# An antibody Fv against an antibiotic biosynthesis monooxygenase

The surface our binder covered was a helical stretch near the target's C-terminus, together with the neighboring strands. The target was an antibiotic biosynthesis monooxygenase from Actinomycetota, or possibly one domain of it. Everything here, structures and binding outcomes alike, was computed rather than measured.

The target sequence: MSGRIMFATMKTQPGKRAALVEAFAQMFESAAGEDGTLAYVLVEADDDPDTLYMWEHYTDQAAMDTHMASDALAALHGALGEYLADGGAVTGTIVRSI

The starting Fv: VH: EVQLVQSGAEVKKPGASVKVSCKASGYEYTWMGLYWVRQAPGQGLEWIGEIFDLFLFINFNEKFKSRATLTVDTSTSTAYLELSSLRSEDTAVYYCARIGATGYWGQGTLVTVSS VL: DIQMTQSPSSLSASVGDRVTITCKASQNINKFLAWFQQKPGKAPKGLIRSADTLESGVPSRFSGSGSGTDFTLTISSLQPEDFATYYCQQFAVIPFTFGQGTKVEIK

Predicted structure:
């Protein structure tokens, strides 16, 4: 059985990191109700006041697809467009865990 | 300042395909998040779908899902909408717009489908 | 699909008038609503995001309010450049539907 992982880096507009964190609140409420979303973790970078990291753990690809098509993620459009300056994401399959 | 510049008007026959481009001029980001909207002559606005490559998602209005393809070429900062199996009711102006920043729309691309 | 119903479909007003346009959603969309202005032959222009937040560069005579299902766009003192068609759009549930539009014309 494989788990799916996403790692994302979000570079915010100067001074907008806290605002983007706040905007994710509704997404976290929605993700808490997603049975296939095993972890949804938003992290403030220690040494860069304009960087956030996200790591996400899904039971399978279908669970990831469900999250990515969620109304709550789509509703983040305004905040992402306004506060996000740059970023990237990578995905993978878990081959071992404890 | 980001500007969205779309490809020129197209005239197509029923059953053909069209591919509309939307280039981000002045773009500084390594990602693109755009949605597509169309407006038939004298009609309101209809959302087609979106692509947001940062979070690896593409979503469609179900009405278009079987006929529409959305892509992004980050090396040229250009997004594409391809619509296949065209019908006369697909005659419309097609707009791209930046996700989240409602003030950034392309100028529109008129697609006319006629026999 | 969420139905977005605008009222009125059209209105006539004079420069200086207070104009109110409403938008009603068929289900709760919280504050996930935007307002757009469109002039003939032009792309829509965003005015208000998240129901009540004015977009950059938009005059302060424009304001938005509401939450849930009932939303309002207000122009406090209509100017000549404000004669246009106004649309609301929800972005809570795919597909992100628009209202049918409200045309604001010179009386």
């Amino acid at each position: 059985m494989s788990g799916r992982i996403m790692f994302a880096t979000m570079k915010t507009q100067p001074g907008k990191r806290a605002a983007l964190v706040e905007a994710f609140a509704q997404m976290f409420e929605s993700a808490a109700g997603e049975d296939g979303t095993l972890a949804y973790v938003l992290v403030e970078a220690d040494d860069d006041p304009d960087t956030l990291y996200m790591w996400e753990h899904y039971t399978d690809q279908a669970a990831m697809d469900t999250h990515m098509a969620s109304d709550a993620l789509a509703a983040l459009h305004g905040a992402l467009g306004e506060y996000l300056a740059d970023g990237g994401a990578v995905t993978g399959t878990i081959v071992r865990s404890i | 300042e980001v500007q969205l510049v779309q490809s020129g008007a197209e005239v197509k026959k029923p059953g053909a395909s069209v591919k509309v481009s939307c280039k981000a001029s002045g773009y500084e980001y390594t990602w693109m998040g755009l949605y597509w909207v169309r407006q038939a002559p004298g009609q309101g606005l209809e959302w087609i779908g979106e692509i947001f490559d940062l979070f690896l998602f593409i979503n469609f209005n179900e009405k278009f899902k079987s006929r529409a393809t959305l892509t992004v070429d980050t090396s040229t900062s250009t997004a594409y909408l391809e619509l296949s199996s065209l019908r006369s009711e697909d005659t419309a102006v097609y707009y791209c717009a930046r996700i989240g920043a409602t003030g950034y729309w392309g100028q529109g691309t008129l697609v006319t489908v006629s026999s | 699909d969420i139905q977005m119903t605008q009222s009125p479909s059209s209105l006539s007003a004079s420069v200086g008038d207070r104009v109110t346009i409403t938008c009603k959603a068929s289900q709760n969309i919280n504050k996930f609503l935007a307002w757009f202005q469109q002039k003939p032959g032009k792309a829509p222009k965003g005015l208000i995001r998240s129901a009540d937040t004015l977009e950059s560069g938009v005059p302060s005579r424009f304001s938005g309010s509401g939450s849930g299902t009932d939303f309002t766009l207000t122009i406090s003192s209509l100017q000549p450049e404000d004669f246009a068609t106004y649309y609301c759009q929800q972005f809570a549930v795919i597909p992100f539907t628009f209202g049918q539009g409200t045309k604001v014309e010179i009386k």

Numbering is sequential along each chain. Binder residues are marked heavy-chain or light-chain, and unmarked ones belong to the target.

## 1. Heavy-chain isoleucine 99 to serine

We began in CDR-H3, where heavy-chain Ile99 rested against His77. The predicted binding outlook for serine was negative, so the starting design remained the running best. No reliable pose emerged, perhaps because a small polar side chain could not cover the histidine ring.

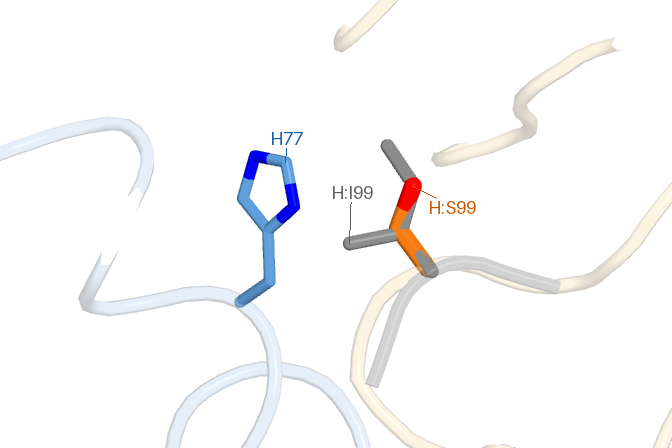
Heavy-chain isoleucine 99 to serine, laid onto the earlier pose beside His77, with the old side chain gray, the new one orange and target residues blue. Here and below, any dashes link polar atoms that lie close in one sampled model; the text goes by what most predictions agree on, which may be fewer bonds.

## 2. Heavy-chain phenylalanine 52 to aspartate and isoleucine 99 to phenylalanine

Heavy-chain Phe52 lay against Leu80, and heavy-chain Ile99 against His77. Predicted binding strength seemed about level with the running best, which stayed in place.

The aspartate found no lasting partner, but the new phenylalanine covered both His77 and Leu80, possibly compensating for the lost ring. The pose shifted: heavy-chain Tyr29 gained contact with Lys11, Asp86 and Gly87, while heavy-chain Thr30 lost its hydrogen bond to Asp86.

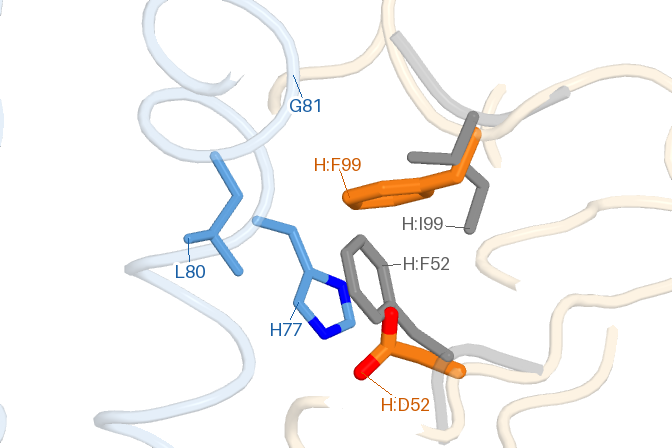
Heavy-chain phenylalanine 52 to aspartate and isoleucine 99 to phenylalanine near His77 and Leu80, with the old binder laid onto the new pose.

## 3. Heavy-chain tryptophan 31 to serine and light-chain alanine 92 to asparagine

Heavy-chain Trp31, in CDR-H1, leaned on Leu84 and Asp86, while light-chain Ala92 grazed Asp71. The computed consequence for complex formation was a loss, with no dependable pose. Removing the broad indole was a plausible cause, though the substitutions were not separated.

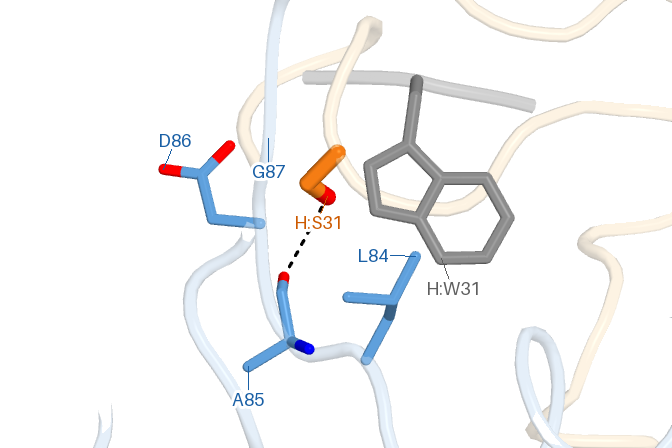
Heavy-chain tryptophan 31 to serine, near Leu84 and Asp86.

## 4. Heavy-chain tryptophan 31 to arginine

This mutant changed only that same contact with Leu84 and Asp86. Its predicted target binding was diminished, and its placement was uncertain. Arginine might have paired with Asp86, but length and charge apparently could not replace a flat, largely nonpolar ring.

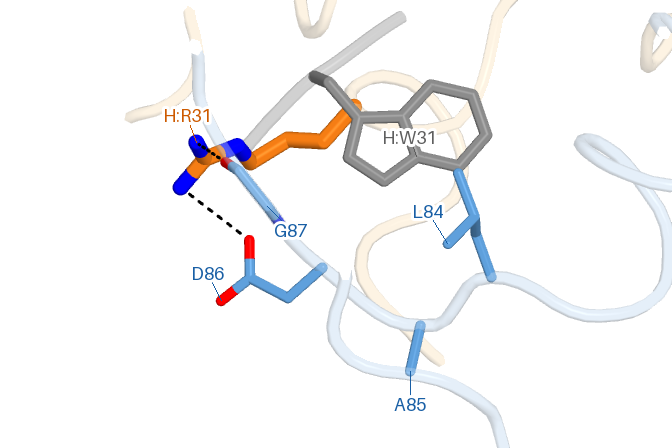
Heavy-chain tryptophan 31 to arginine, near Leu84 and Asp86.

## 5. Heavy-chain threonine 30 to isoleucine and glycine 100 to lysine, with light-chain phenylalanine 91 to glycine

Let's talk about these together. Heavy-chain Thr30 hydrogen-bonded to Asp86, heavy-chain Gly100 skimmed His77, Gly78 and Gly81, and light-chain Phe91 brushed Ala74 and Ala75. The combination hurt predicted binding and left no trustworthy pose. A lost hydroxyl, a lost ring or crowding against the helix could each have contributed.

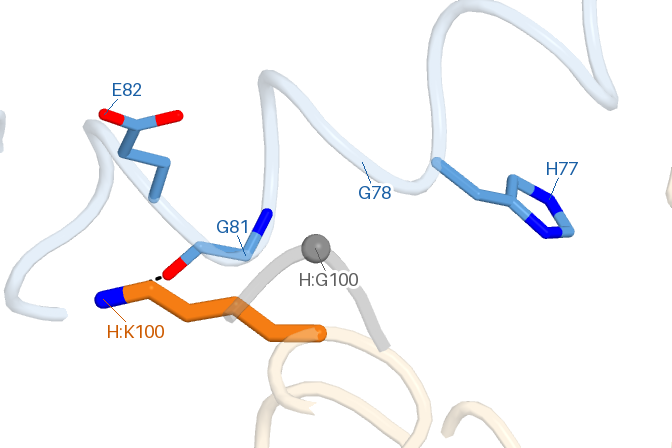
Heavy-chain glycine 100 to lysine, near His77, Gly78, Gly81 and Glu82.

## 6. Heavy-chain phenylalanine 57 to tyrosine and light-chain alanine 92 to glycine

Heavy-chain Phe57, in CDR-H2, sat against Met68, and light-chain Ala92 lay at the fringe of Asp71. Were the binder to take on both substitutions, the predicted result would be little change in binding, so neither was kept.

Tyrosine retained Met68 and reached Leu73 and His77, while glycine made no consistent contact. The heavy-chain Thr30 hydrogen bond disappeared, perhaps offsetting the broader packing.

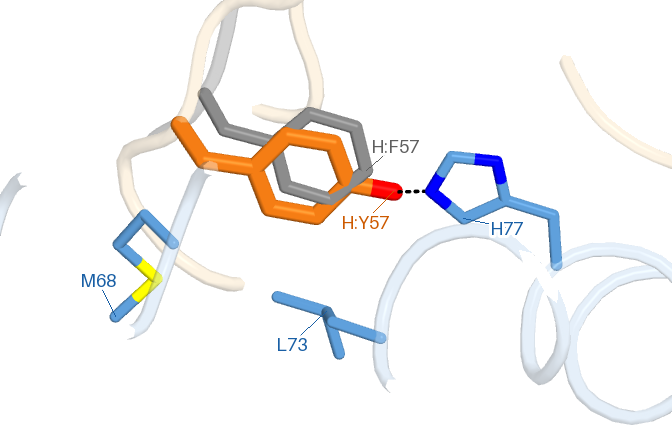
Heavy-chain phenylalanine 57 to tyrosine, near Met68, Leu73 and His77.

## 7. Light-chain isoleucine 94 to asparagine

Light-chain Ile94, in CDR-L3, only brushed Ala69 and Asp71. The predicted binding outlook with asparagine was negative, and the complex could not be placed with confidence. Such faint contacts did not explain the loss, though the position may have needed more nonpolar bulk.

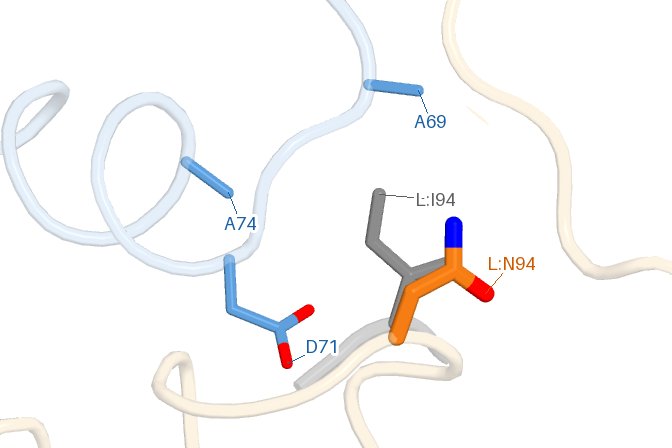
Light-chain isoleucine 94 to asparagine, near Ala69, Asp71 and Ala74.

## 8. Heavy-chain tyrosine 29 to methionine and glutamate 50 to tyrosine, with light-chain isoleucine 94 to glycine

Heavy-chain Tyr29 hydrogen-bonded to Gln13 and lay against Ala85. Heavy-chain Glu50 hydrogen-bonded to His77, and light-chain Ile94 grazed Ala69 and Asp71. Predicted binding strength seemed lower than for the running best. No convincing pose formed, possibly because the original polar partners of Gln13 and His77 were removed together.

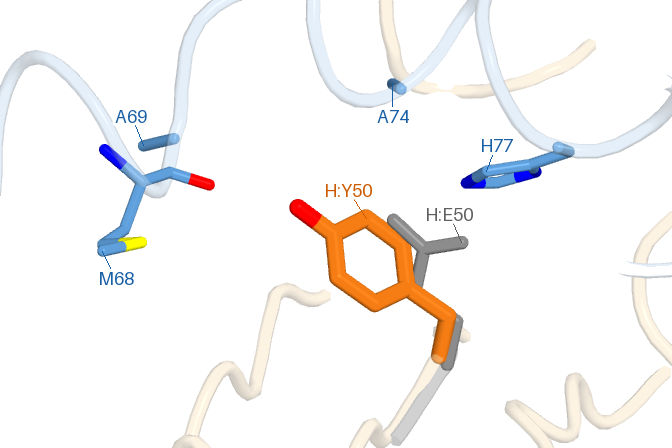
Heavy-chain glutamate 50 to tyrosine, laid onto the earlier pose near Met68, Ala74 and His77.

## 9. Heavy-chain arginine 98 to proline

Heavy-chain Arg98, at the base of CDR-H3, had only a glancing contact with Gly81. The modelled consequence for complex formation was a loss, without a settled pose. Proline restricts the backbone and lacks an amide hydrogen, so I would suspect a distorted loop more than the missing contact.

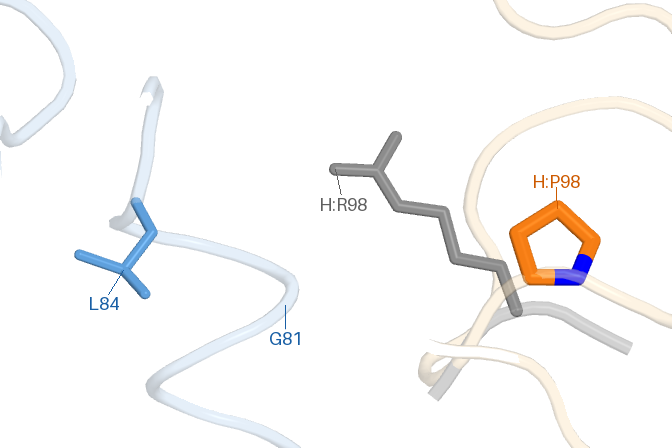
Heavy-chain arginine 98 to proline, near Gly81 and Leu84.

## 10. Heavy-chain tyrosine 29 to glutamate and glycine 100 to asparagine, with light-chain arginine 49 to lysine

Heavy-chain Tyr29 met Gln13 and Ala85, heavy-chain Gly100 skimmed the helix, and light-chain Arg49, a framework residue, formed a salt bridge with Glu82. This mutant's predicted target binding was diminished, and no reliable pose was found. Lysine kept the charge but may have lacked arginine's reach, although either heavy-chain substitution could equally have been responsible.

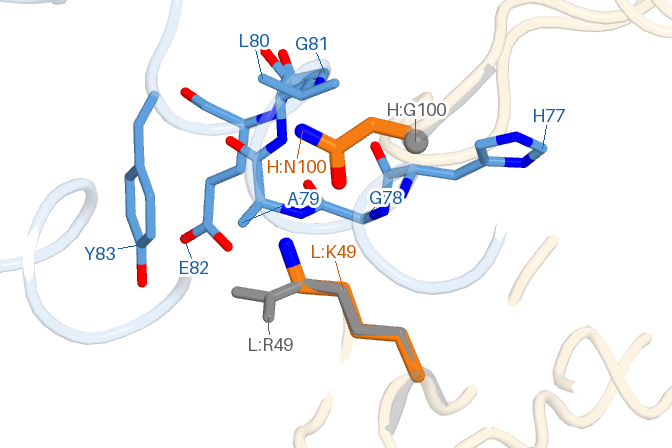
Heavy-chain glycine 100 to asparagine and light-chain arginine 49 to lysine, laid onto the earlier pose near Gly78, Gly81 and Glu82.

## 11. Heavy-chain leucine 56 to asparagine and light-chain isoleucine 94 to tyrosine

Let's talk about this pair. Heavy-chain Leu56 brushed Met6 and Thr91, and light-chain Ile94 brushed Ala69 and Asp71. The substitutions helped predicted binding, and both were carried into a new running best.

The tyrosine settled against Ala74, whose small side chain probably left room for a ring, while the asparagine had no stable partner. Elsewhere, heavy-chain Trp31 gained Ala85, light-chain Arg49 added packing against Glu82, and heavy-chain Leu54 lost Leu84. Neither substitution was tested alone.

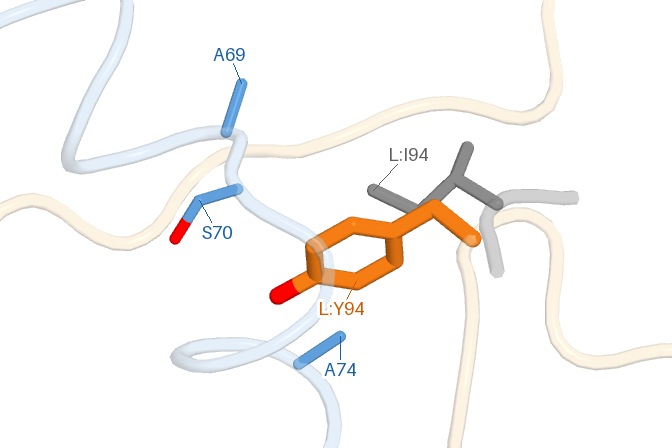
Light-chain isoleucine 94 to tyrosine, near Ala69, Ser70 and Ala74.

## 12. Heavy-chain leucine 54 to serine, with light-chain valine 93 to serine and phenylalanine 96 to tyrosine

Heavy-chain Leu54 lay over Gly87 and Gly88, light-chain Val93 against Asp71, and light-chain Phe96 against Ala74. Were the binder to take on these substitutions, the predicted result would be a large improvement in binding. All three entered the running best.

Heavy-chain Ser54 hydrogen-bonded to the Gly87 backbone and paired its own backbone with that of Ala89. Light-chain Ser93 hydrogen-bonded to Asp71. Light-chain Tyr96 kept its packing and bonded to the backbones of Ala74 and Gly78. Further hydrogen bonds joined heavy-chain Asn56 to the Ala89 backbone, and the light-chain Phe91 backbone to that of Ala75.

Glycine and alanine leave backbone accessible, which probably suited the new hydroxyls, but the credit belonged to the set.

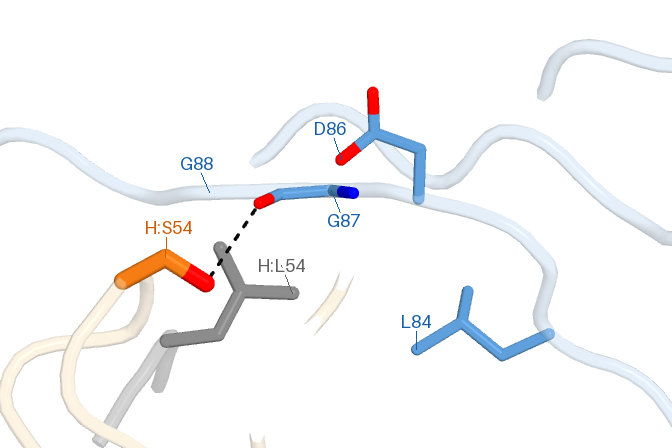
Heavy-chain leucine 54 to serine, near Asp86, Gly87 and Gly88.

## 13. Heavy-chain phenylalanine 55 to serine and phenylalanine 57 to asparagine, with light-chain serine 50 to asparagine

Heavy-chain Phe55 now nestled among Ala8, Met10, Leu84, Gly87, Gly88 and Ala89. Heavy-chain Phe57 covered Met68 and His77, and light-chain Ser50 grazed Glu82. The predicted binding outlook was strongly negative.

The new serine had no steady partner, and the asparagines made only faint contacts. The pose shifted, and heavy-chain Ser54 and Asn56 lost their hydrogen bonds to the strand. The rings had probably both buried nonpolar surface and held the loop in position.

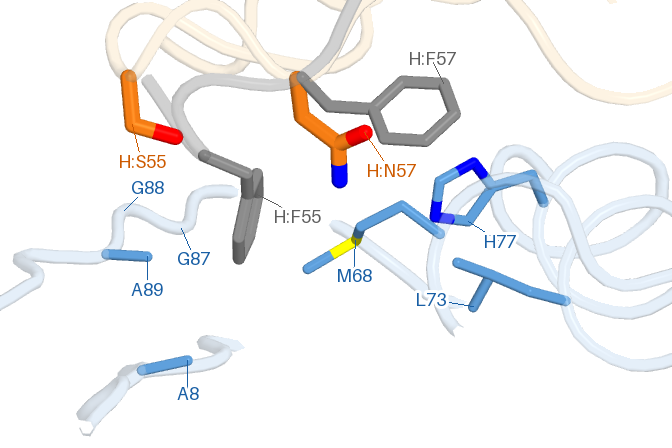
Heavy-chain phenylalanine 55 to serine and phenylalanine 57 to asparagine, near Ala8, Met68, His77 and Gly88.

## 14. Heavy-chain serine 54 to leucine and phenylalanine 55 to tryptophan, with light-chain phenylalanine 32 to isoleucine

Heavy-chain Ser54 bonded to Gly87 and Ala89, heavy-chain Phe55 sat against the strands, and light-chain Phe32 met Gln26 and Ala75. Predicted binding strength seemed far lower than for the running best.

Leucine kept the backbone pairing with Ala89 but lost the Gly87 bond. Tryptophan, perhaps too large for the phenylalanine's niche, instead hydrogen-bonded to His77 and lay against Leu80. Isoleucine hardly reached its partners. Heavy-chain Asn56 and light-chain Phe91 also lost their hydrogen bonds, so the damage was spread across both chains.

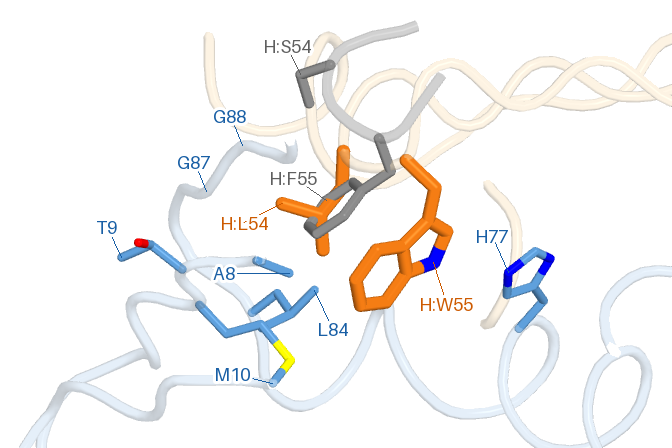
Heavy-chain serine 54 to leucine and phenylalanine 55 to tryptophan, near Met10, His77, Leu84 and Gly87.

## 15. Heavy-chain asparagine 59 to methionine

Heavy-chain Asn59 made only slight contact with Met68. The computed consequence for complex formation was a gain, and methionine joined the running best. It rested against Ala69, suggesting that a longer, flexible, nonpolar side chain could reach a patch the amide had missed. Light-chain Ser93 lost its packing against Asp71 but kept the hydrogen bond.

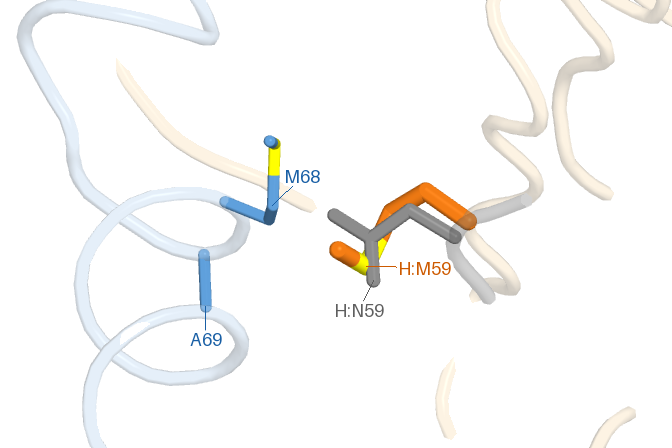
Heavy-chain asparagine 59 to methionine, near Met68 and Ala69.

## 16. Heavy-chain glycine 100 to tyrosine and light-chain tyrosine 94 to methionine

Heavy-chain Gly100 skimmed Gly78 and Gly81, while light-chain Tyr94 lay against Ala74 and by now hydrogen-bonded to His77. This mutant's predicted target binding was greatly diminished, with no credible pose. Methionine could not reproduce the hydroxyl's bond, and the new ring may have collided with the helix. Either could explain the result.

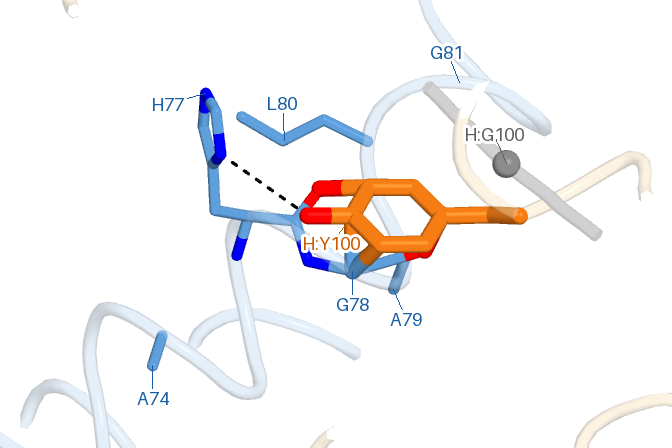
Heavy-chain glycine 100 to tyrosine, near His77, Gly78 and Gly81.

## What this target wanted

The overall best was mutant 15, with a confidently modelled interface and far better predicted binding than the start. It carried heavy-chain Ser54, Asn56 and Met59, and light-chain Ser93, Tyr94 and Tyr96.

The final design: VH: EVQLVQSGAEVKKPGASVKVSCKASGYEYTWMGLYWVRQAPGQGLEWIGEIFDSFNFIMFNEKFKSRATLTVDTSTSTAYLELSSLRSEDTAVYYCARIGATGYWGQGTLVTVSS VL: DIQMTQSPSSLSASVGDRVTITCKASQNINKFLAWFQQKPGKAPKGLIRSADTLESGVPSRFSGSGSGTDFTLTISSLQPEDFATYYCQQFASYPYTFGQGTKVEIK

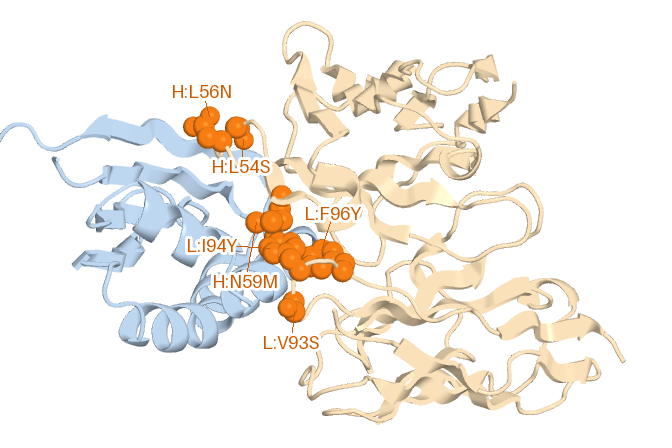
The whole final complex, with the target pale blue, the binder pale orange and side chains that differ from the start as orange spheres.

The predictions favored nonpolar side chains fitted to the target's shallow patches: heavy-chain Phe55 by Ala8, Met10 and Leu84, an aromatic ring at heavy-chain 57 over Met68, and heavy-chain Met59 at Ala69. Heavy-chain Phe52 covered His77 and Leu80, heavy-chain Met32 met Leu84 and Ala85, and light-chain Phe32 and Phe91 lay against Ala75.

Around that packing, they favored well-placed polar groups. Heavy-chain Ser54 and light-chain Tyr96 bonded to exposed backbone, while heavy-chain Glu50 and light-chain Tyr94 engaged His77. The target's acids paired with hydroxyls or a positive charge: Asp71 with light-chain Ser93, Asp86 with heavy-chain Thr30, and Glu82 with light-chain Arg49.

The predictions argued against serine at heavy-chain 99, arginine at heavy-chain 31, proline at heavy-chain 98 and asparagine at light-chain 94. Mutants that enlarged heavy-chain Gly100 or replaced heavy-chain Phe55 also fared poorly, though always alongside other substitutions. Overall, the predictions favored keeping the fitted rings and adding hydroxyls where backbone or a polar partner lay within reach.